Our target is a bacterial transcriptional regulator family protein from Rhodococcus.

Here is its sequence: MSLYRDSADRVVAPLLRELHLVTGHVVHLGILDGKDVLYLEKVGGAAAPHLRTRVGTRIPARSSTIGKALLTAAPRPGVSFGTCVTGFGCIGARVGSLGGAEVGLSVSGPMDRLKFDQRHAAPVRMAAAAIAHYFDLTGAAGPRT

Here is our starting antibody Fv, with the heavy chain (HC) and light chain (LC) each numbered sequentially: VH: QVQLQESGPGLVKPSETLSLTCTVSGFSIDDDFWHWVRQAPGKGLEWLGVIFNPERIFYNTPFTSRLTISVDTSKNQFSLKLSSVTAADTAVYYCARDNEGGFDHWGQGTLVTVSS VL: EIVLTQSPDFQSVTPKEKVTITCRASQSSGINLHWYQQKPDQSPKLLIKHISHLQSGIPSRFSGSGSGTDFTLTINSLEAEDAATYYCQQGLLSTSTFGQGTKLEIK

The predicted pose of the binder on its target:
Amino acid sequence: MSLYRDSADRVVAPLLRELHLVTGHVVHLGILDGKDVLYLEKVGGAAAPHLRTRVGTRIPARSSTIGKALLTAAPRPGVSFGTCVTGFGCIGARVGSLGGAEVGLSVSGPMDRLKFDQRHAAPVRMAAAAIAHYFDLTGAAGPRT
Amino acid sequence: QVQLQESGPGLVKPSETLSLTCTVSGFSIDDDFWHWVRQAPGKGLEWLGVIFNPERIFYNTPFTSRLTISVDTSKNQFSLKLSSVTAADTAVYYCARDNEGGFDHWGQGTLVTVSS
Amino acid sequence: EIVLTQSPDFQSVTPKEKVTITCRASQSSGINLHWYQQKPDQSPKLLIKHISHLQSGIPSRFSGSGSGTDFTLTINSLEAEDAATYYCQQGLLSTSTFGQGTKLEIK
């Protein structure tokens, strides 16, 4: 957490806020840890107070849209679609690796404003690509020791 | 293949409204971010604004009071209107596509001259 | 608002030389940093996106690097066809800004 914070707070966090601004939806960043997703960031939670996700908590990867995106075999796949709670959809994308662990990104919002199509996926793809390039350039994907 | 083409009057009188349309072919306008950029003669590129969807339009700060960007999905077009123009608004106007970062497709540009 | 400052504004160069153009951002939030080439009377052309990702069809003599607030476009062994104006651009999802441009001319 703190090593991630030191390198990402000036670069990744502004992108997550912009993703929330552009979409109006709750943004999550999560890292795959075994069979669970550990939430690293949450932005815009006030938009969906019944989503009880919190930074530092875990959810089974198979029960989350981030986790489904991270368990997909293809490198840098498009997006994953899923439902989180009744009336809410999620769009998730693989970002890349941080310290050797896979990282994913998602937005979550009401399905009357979040449709499962490429128009609504585009901001997620843009943000994921930007973060992925940052991780590759800075070595945030990590020396493995 | 994605192609963008600007169209509209090349001459606009001072104090009137400059109006341009970008026609997109080879790709659906619903799938990406669409930008307007201009370039005054001999000057650099100036970003004007972006439309993501009809409810999410963002303008460069100096233009927020004069600029309107809109989309007509049935015609696969997006448009720019700039009100109360002066000679300072004389420029080549470009439309551009933003797909996963960077403007990878641009129109050919259209010169709009503001002159009486 | 992020301001991008390019250096130099203008450079007259000899073919085969290595050319370096810099772009400095006023704030360190520049992970969407892209480079464009614009030849006279033409639209800008995307060369590099996300600091260093070379676009398809762009010659390998072009490269990008940098981090934080300081970014560089390098042309390794300049060709005559590279005479153009080069722009850096930084954009978040809802805003964008361009550097003032760097004009390269062939000696």

Every structure and every verdict on binding comes from computation rather than measurement.

## Candidate 1: HC 31

Think of HC D31→R as an upgrade to predicted binding. The aspartate, in CDR-H1, only grazes target Q118, R119, A122 and R125. The arginine rests against Q118 and hydrogen-bonds to the backbone of R125. Next door, HC D30 gains a backbone-to-backbone hydrogen bond with target R119, while HC E100 reaches target P77.

Notice that this puts a positive charge near the positive side chain of target R125. The new contacts presumably outweigh that repulsion. We carry the edit forward, and this candidate becomes the running best.

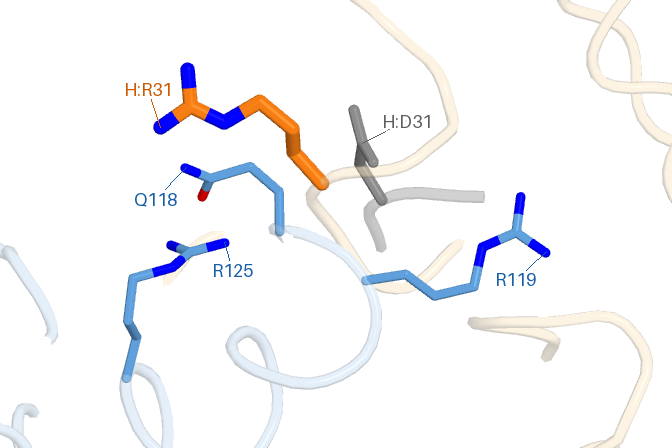
HC D31→R beside target Q118, R119 and R125, with the old side chain in gray, the new one in orange and the target's residues in blue. Dashes in these pictures mark polar contacts in a single prediction; some don't hold up in repeat predictions, and the text doesn't count them.

## Candidate 2: LC 32

LC N32→F, in CDR-L1, appears to impair modelled binding to the target. The asparagine brushes target L15 and A130, and the phenylalanine makes firmer contact with L15. But LC H50 loses its contact with target A130, and HC E100 loses target P77. The ring may be gaining its own contact by disturbing the wider fit. We keep the asparagine.

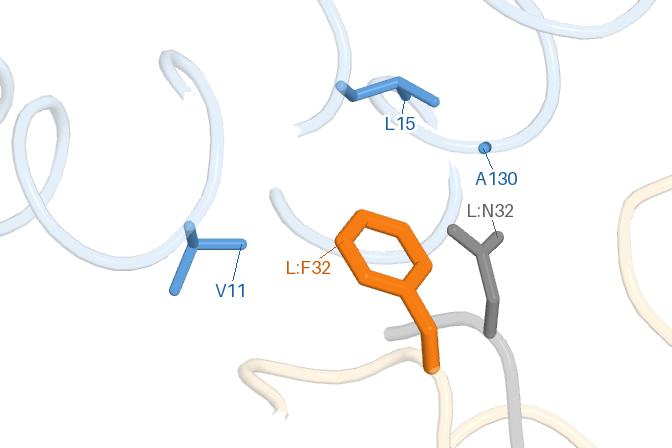
LC N32→F with target V11, L15 and A130.

## Candidate 3: HC 33 and LC 94

Binding-wise, the HC F33→V/LC S94→D variant is predicted to be severely impaired. In the running best, HC F33 in CDR-H1 covers target A122, P123 and M126, while LC S94 in CDR-L3 hydrogen-bonds to target E18.

The variant cannot be placed reliably on the target, so we have no new contacts to inspect. We can suspect that valine is too small for that hydrophobic patch and that aspartate repels target E18, but we cannot divide the blame. We take neither edit.

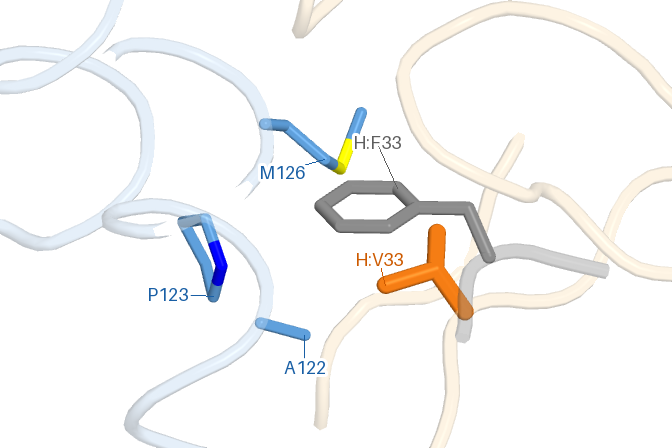
HC F33→V with target A122, P123 and M126.

## Candidate 4: LC 92

Under LC L92→F, computed binding to the target is much better. In the running best, this CDR-L3 leucine leans only on target E18. Phenylalanine keeps that contact and adds target L15 and A127, so one ring spans two helical stretches far apart in sequence.

Some contacts go: the hydrogen bond from HC R56 to the backbone of target T23, HC E100 against target P77, and LC I31 against target V11. Filling this largely hydrophobic space seems to be worth much more. The edit joins HC D31→R in the running best.

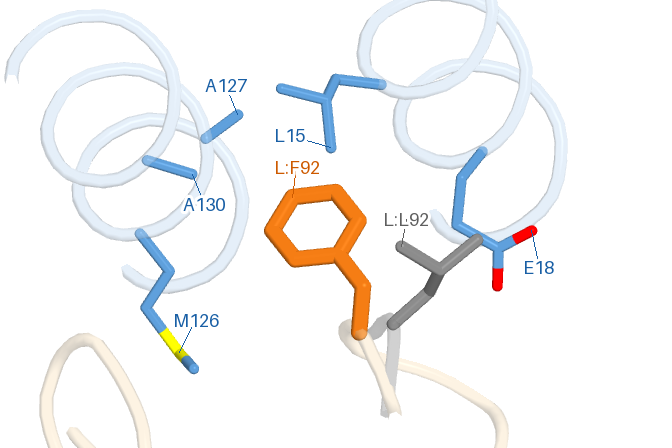
LC L92→F among target L15, E18, M126, A127 and A130.

## Candidate 5: LC 92 again

Think of LC F92→W as a major downgrade to predicted binding. Tryptophan keeps target L15, E18 and A127 and adds A130. Its neighbours LC L93 and LC S94 gain interactions with target E18, and HC F33 picks up target V22.

So the contacts don't explain the drop. Perhaps the larger ring fits only with strain, or buries its polar nitrogen without a partner. Touching more of the target does not guarantee a better design, and phenylalanine stays.

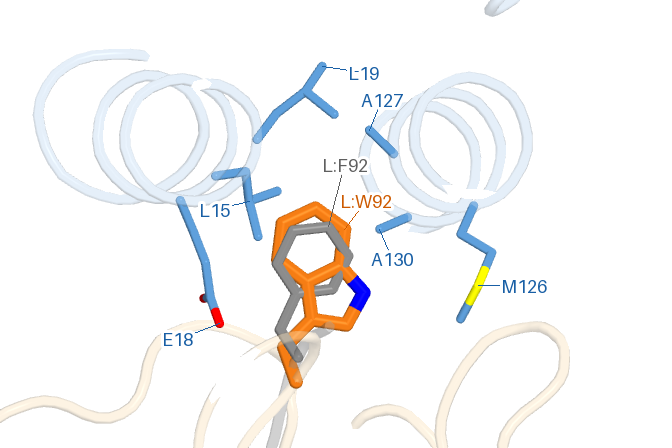
LC F92→W among target L15, E18, L19, M126, A127 and A130.

## Candidate 6: HC 53

HC N53→Q, in CDR-H2, appears to have almost no effect on modelled binding. The asparagine lies against target R119. Glutamine, one carbon longer, keeps that contact and reaches target H120, forming a hydrogen bond. That bond may only repay the cost of shedding water and ordering a more flexible side chain. The running best stays as it is.

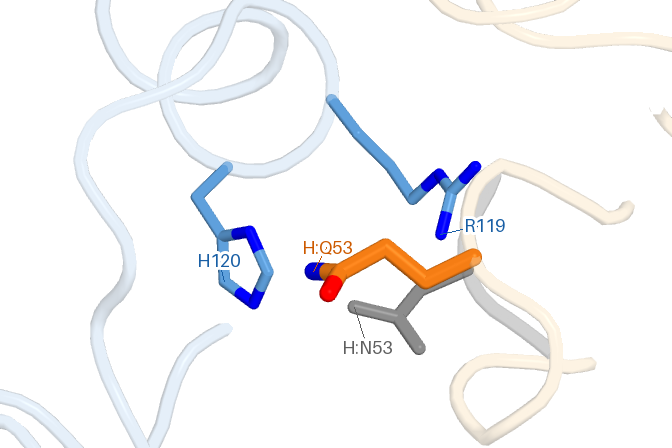
HC N53→Q beside target R119 and H120.

## Candidate 7: HC 33 and LC 95

For predicted binding, the HC F33→P/LC T95→L variant is a step down. Where phenylalanine covers target A122, P123 and M126, proline holds only M126. In CDR-L3, the threonine has no lasting target contact, and the leucine merely skims target E18.

CDR-H2 gains contacts with target H120 and T23. However, HC D98 loses target M126, LC I31 loses target H133, and the salt bridge from HC E100 to target R125 breaks. Both candidates lacking HC F33 fare worse, which suggests the ring matters, though each has a second edit. We leave this pair behind.

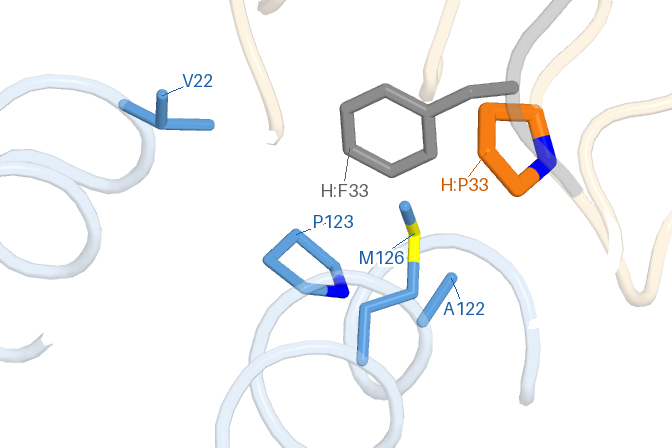
HC F33→P with target V22, A122, P123 and M126.

## Candidate 8: LC 31

Under LC I31→V, computed binding is essentially unaffected. This CDR-L1 isoleucine sits against target A130, H133, Y134 and L137. Valine, a carbon smaller, lets go of L137 and keeps the rest. Either branched hydrophobic side chain seems adequate here, and the running best retains isoleucine.

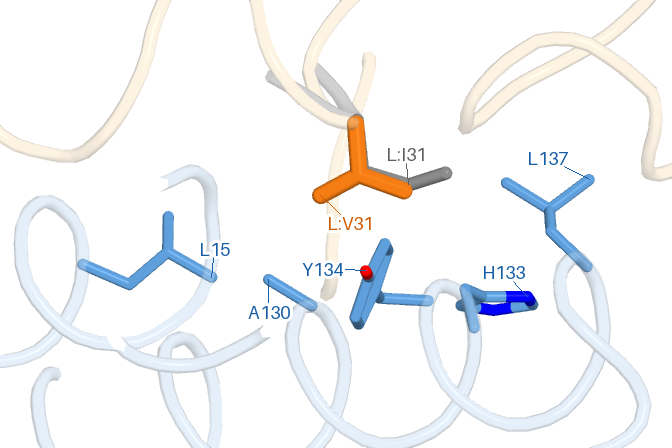
LC I31→V with target L15, A130, H133, Y134 and L137.

## Candidate 9: HC 100

Think of HC E100→V as a downgrade to expected binding. The glutamate, in CDR-H3, touches target R125 and A129 and forms a salt bridge with R125. Valine keeps only A129, and HC D32 loses its own salt bridge to that target arginine.

Other contacts shuffle: HC F33 trades target A122 for V22, and LC I31 trades target H133 for V11. A plausible reading is that target R125 prefers acidic company, which valine cannot offer. We keep the glutamate.

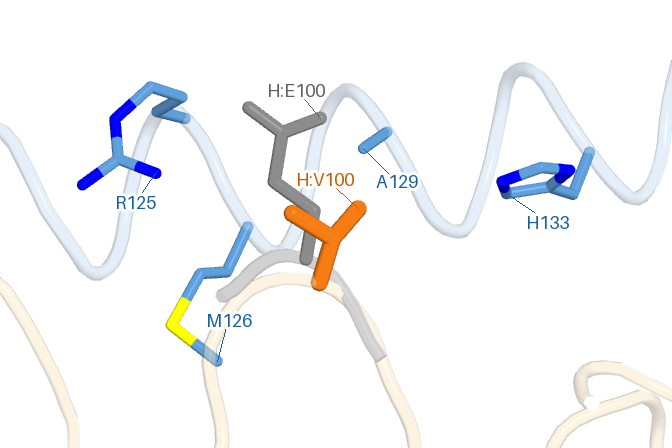
HC E100→V beside target R125, M126, A129 and H133.

## Candidate 10: LC 52 and 53

LC S52→A/LC H53→F, both in CDR-L2, appears to improve predicted binding. At LC 52, serine and alanine alike just graze target L137. At LC 53, histidine meets only target H133, whereas phenylalanine lies along H133, D136 and L137. The framework residue LC K49 also comes into contact with target H133.

Broader nonpolar coverage of the helix is the likely reason, although neither edit is tested alone. HC E100 loses its salt bridge to target R125 here, so a design can advance without that bridge. Both edits enter the running best.

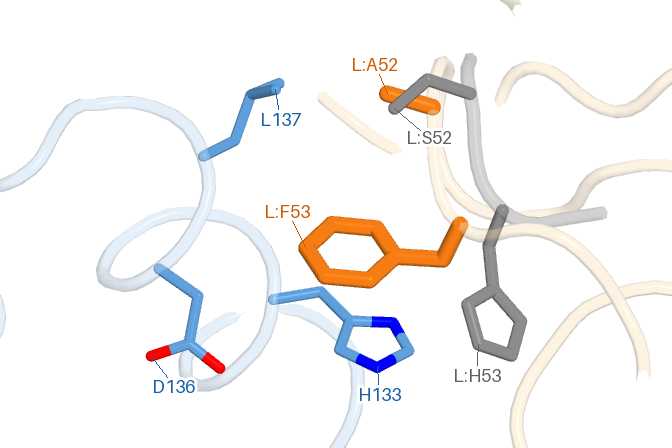
LC S52→A/LC H53→F along target H133, D136 and L137.

## Candidate 11: HC 32 and 52

Binding-wise, the HC D32→E/HC F52→D variant is about unchanged in the prediction. In CDR-H1, HC D32 now only brushes target R125, and the longer glutamate makes a salt bridge with it. In CDR-H2, HC F52 presses on target V22 and P123, while the aspartate replacing it scarcely reaches target R119 and P123. HC R56 gains contact with target V22.

A gain in charge pairing may cancel a loss of packing, or both edits may matter little. Neither is carried forward.

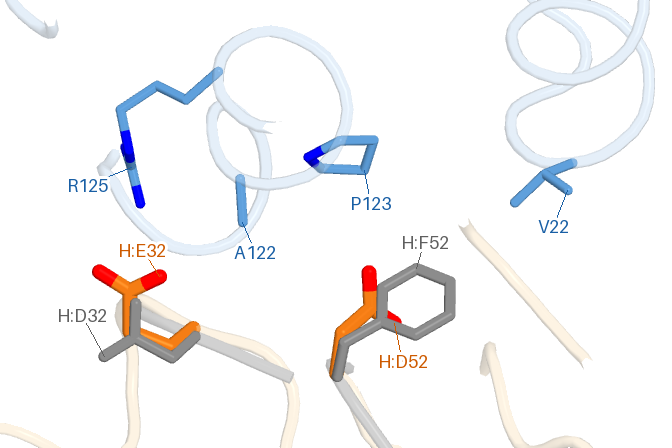
HC D32→E/HC F52→D with target V22, A122, P123 and R125.

## Candidate 12: LC 92 and 93

Under LC F92→M/LC L93→S, modelled binding is far worse. In the running best, LC F92 contacts target L15, E18, M126 and A127, and LC L93 nestles among target E18, L19, V22, P123 and M126.

No trustworthy bound arrangement emerges for the variant. Swapping a rigid ring for a flexible chain, and a leucine for a small polar residue, probably hollows out the hydrophobic centre of the interface. We can't say which costs more, and we keep both existing residues.

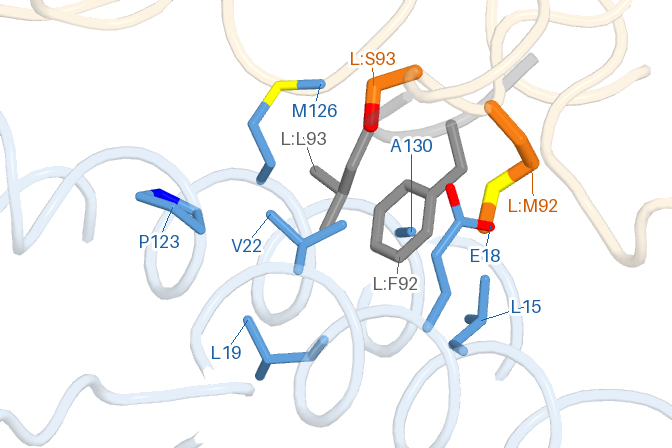
LC F92→M/LC L93→S, overlaid on the earlier design's pose, with target L15, E18, L19, V22, P123, M126 and A130.

## Candidate 13: LC 52 and 53 again

Think of LC A52→V/LC F53→L as a downgrade to computed binding. Valine settles against target L137, which alanine hardly reaches, but leucine keeps only target H133, giving up the ring's contacts with D136 and L137.

The neighbours loosen too. Target H133 loses its contact with LC K49 and its hydrogen bond with LC H50, and LC I51 slips off target L137. New contacts with target V22 and A130 evidently don't compensate. Losing the ring may be responsible, or valine may shift the loop. The running best stands.

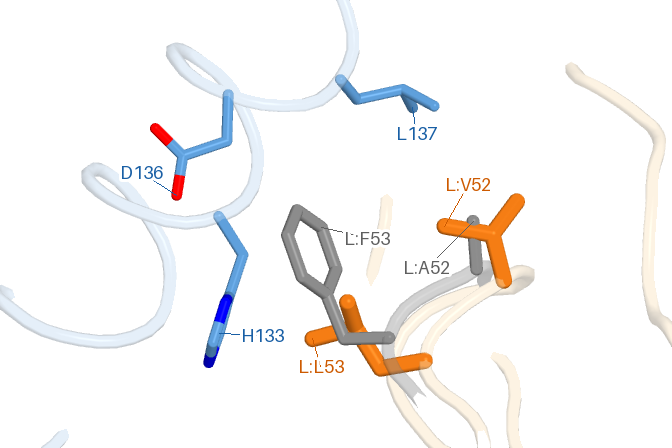
LC A52→V/LC F53→L along target H133, D136 and L137.

## Candidate 14: LC 31 again

LC I31→V, now made alongside the edited CDR-L2, appears to have no real effect on predicted binding. Here isoleucine contacts target L15, A130, H133 and Y134. Valine keeps A130 and Y134, drops the others and adds target V11, while HC R56 gains a hydrogen bond to the backbone of target T23. So the edit is tolerated in two backgrounds, and again we stay with isoleucine.

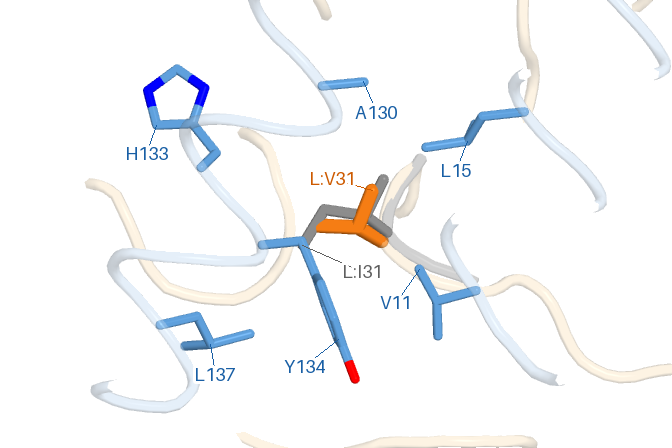
LC I31→V with target V11, L15, A130, H133, Y134 and L137.

## What the predictions favor

Our best design overall is candidate 10, which carries HC D31→R/LC S52→A/LC H53→F/LC L92→F. It is predicted to bind far better than the start, and its interface is modelled with confidence.

Here is its sequence: VH: QVQLQESGPGLVKPSETLSLTCTVSGFSIDRDFWHWVRQAPGKGLEWLGVIFNPERIFYNTPFTSRLTISVDTSKNQFSLKLSSVTAADTAVYYCARDNEGGFDHWGQGTLVTVSS VL: EIVLTQSPDFQSVTPKEKVTITCRASQSSGINLHWYQQKPDQSPKLLIKHIAFLQSGIPSRFSGSGSGTDFTLTINSLEAEDAATYYCQQGFLSTSTFGQGTKLEIK

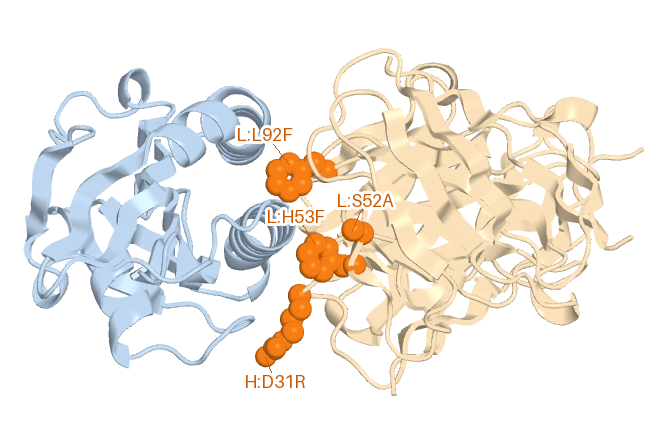
The whole final complex, with the target in pale blue, the binder in pale orange and the side chains that differ from the start as orange spheres.

So what does this target want? The predictions favor well-fitted hydrophobic side chains against its helices. The clearest case is phenylalanine at LC 92, spanning target L15 and A127, where it far outperforms both leucine and tryptophan. Paired edits also point, less directly, to leucine at LC 93 and phenylalanine at HC 33 around target P123 and M126, and to alanine at LC 52 with phenylalanine at LC 53 near target H133 and L137.

Around that core, they favor arginine at HC 31, reaching target Q118 and the backbone of R125, and glutamate at HC 100. The best design also keeps serine at LC 94 as a hydrogen-bond partner for target E18. There is room for isoleucine or valine at LC 31, and asparagine or glutamine at HC 53.

They argue against stripping hydrophobic bulk from the core, against phenylalanine at LC 32 and, tentatively, against an acid facing target E18. They also warn us off choosing a larger side chain merely because it touches more of the target.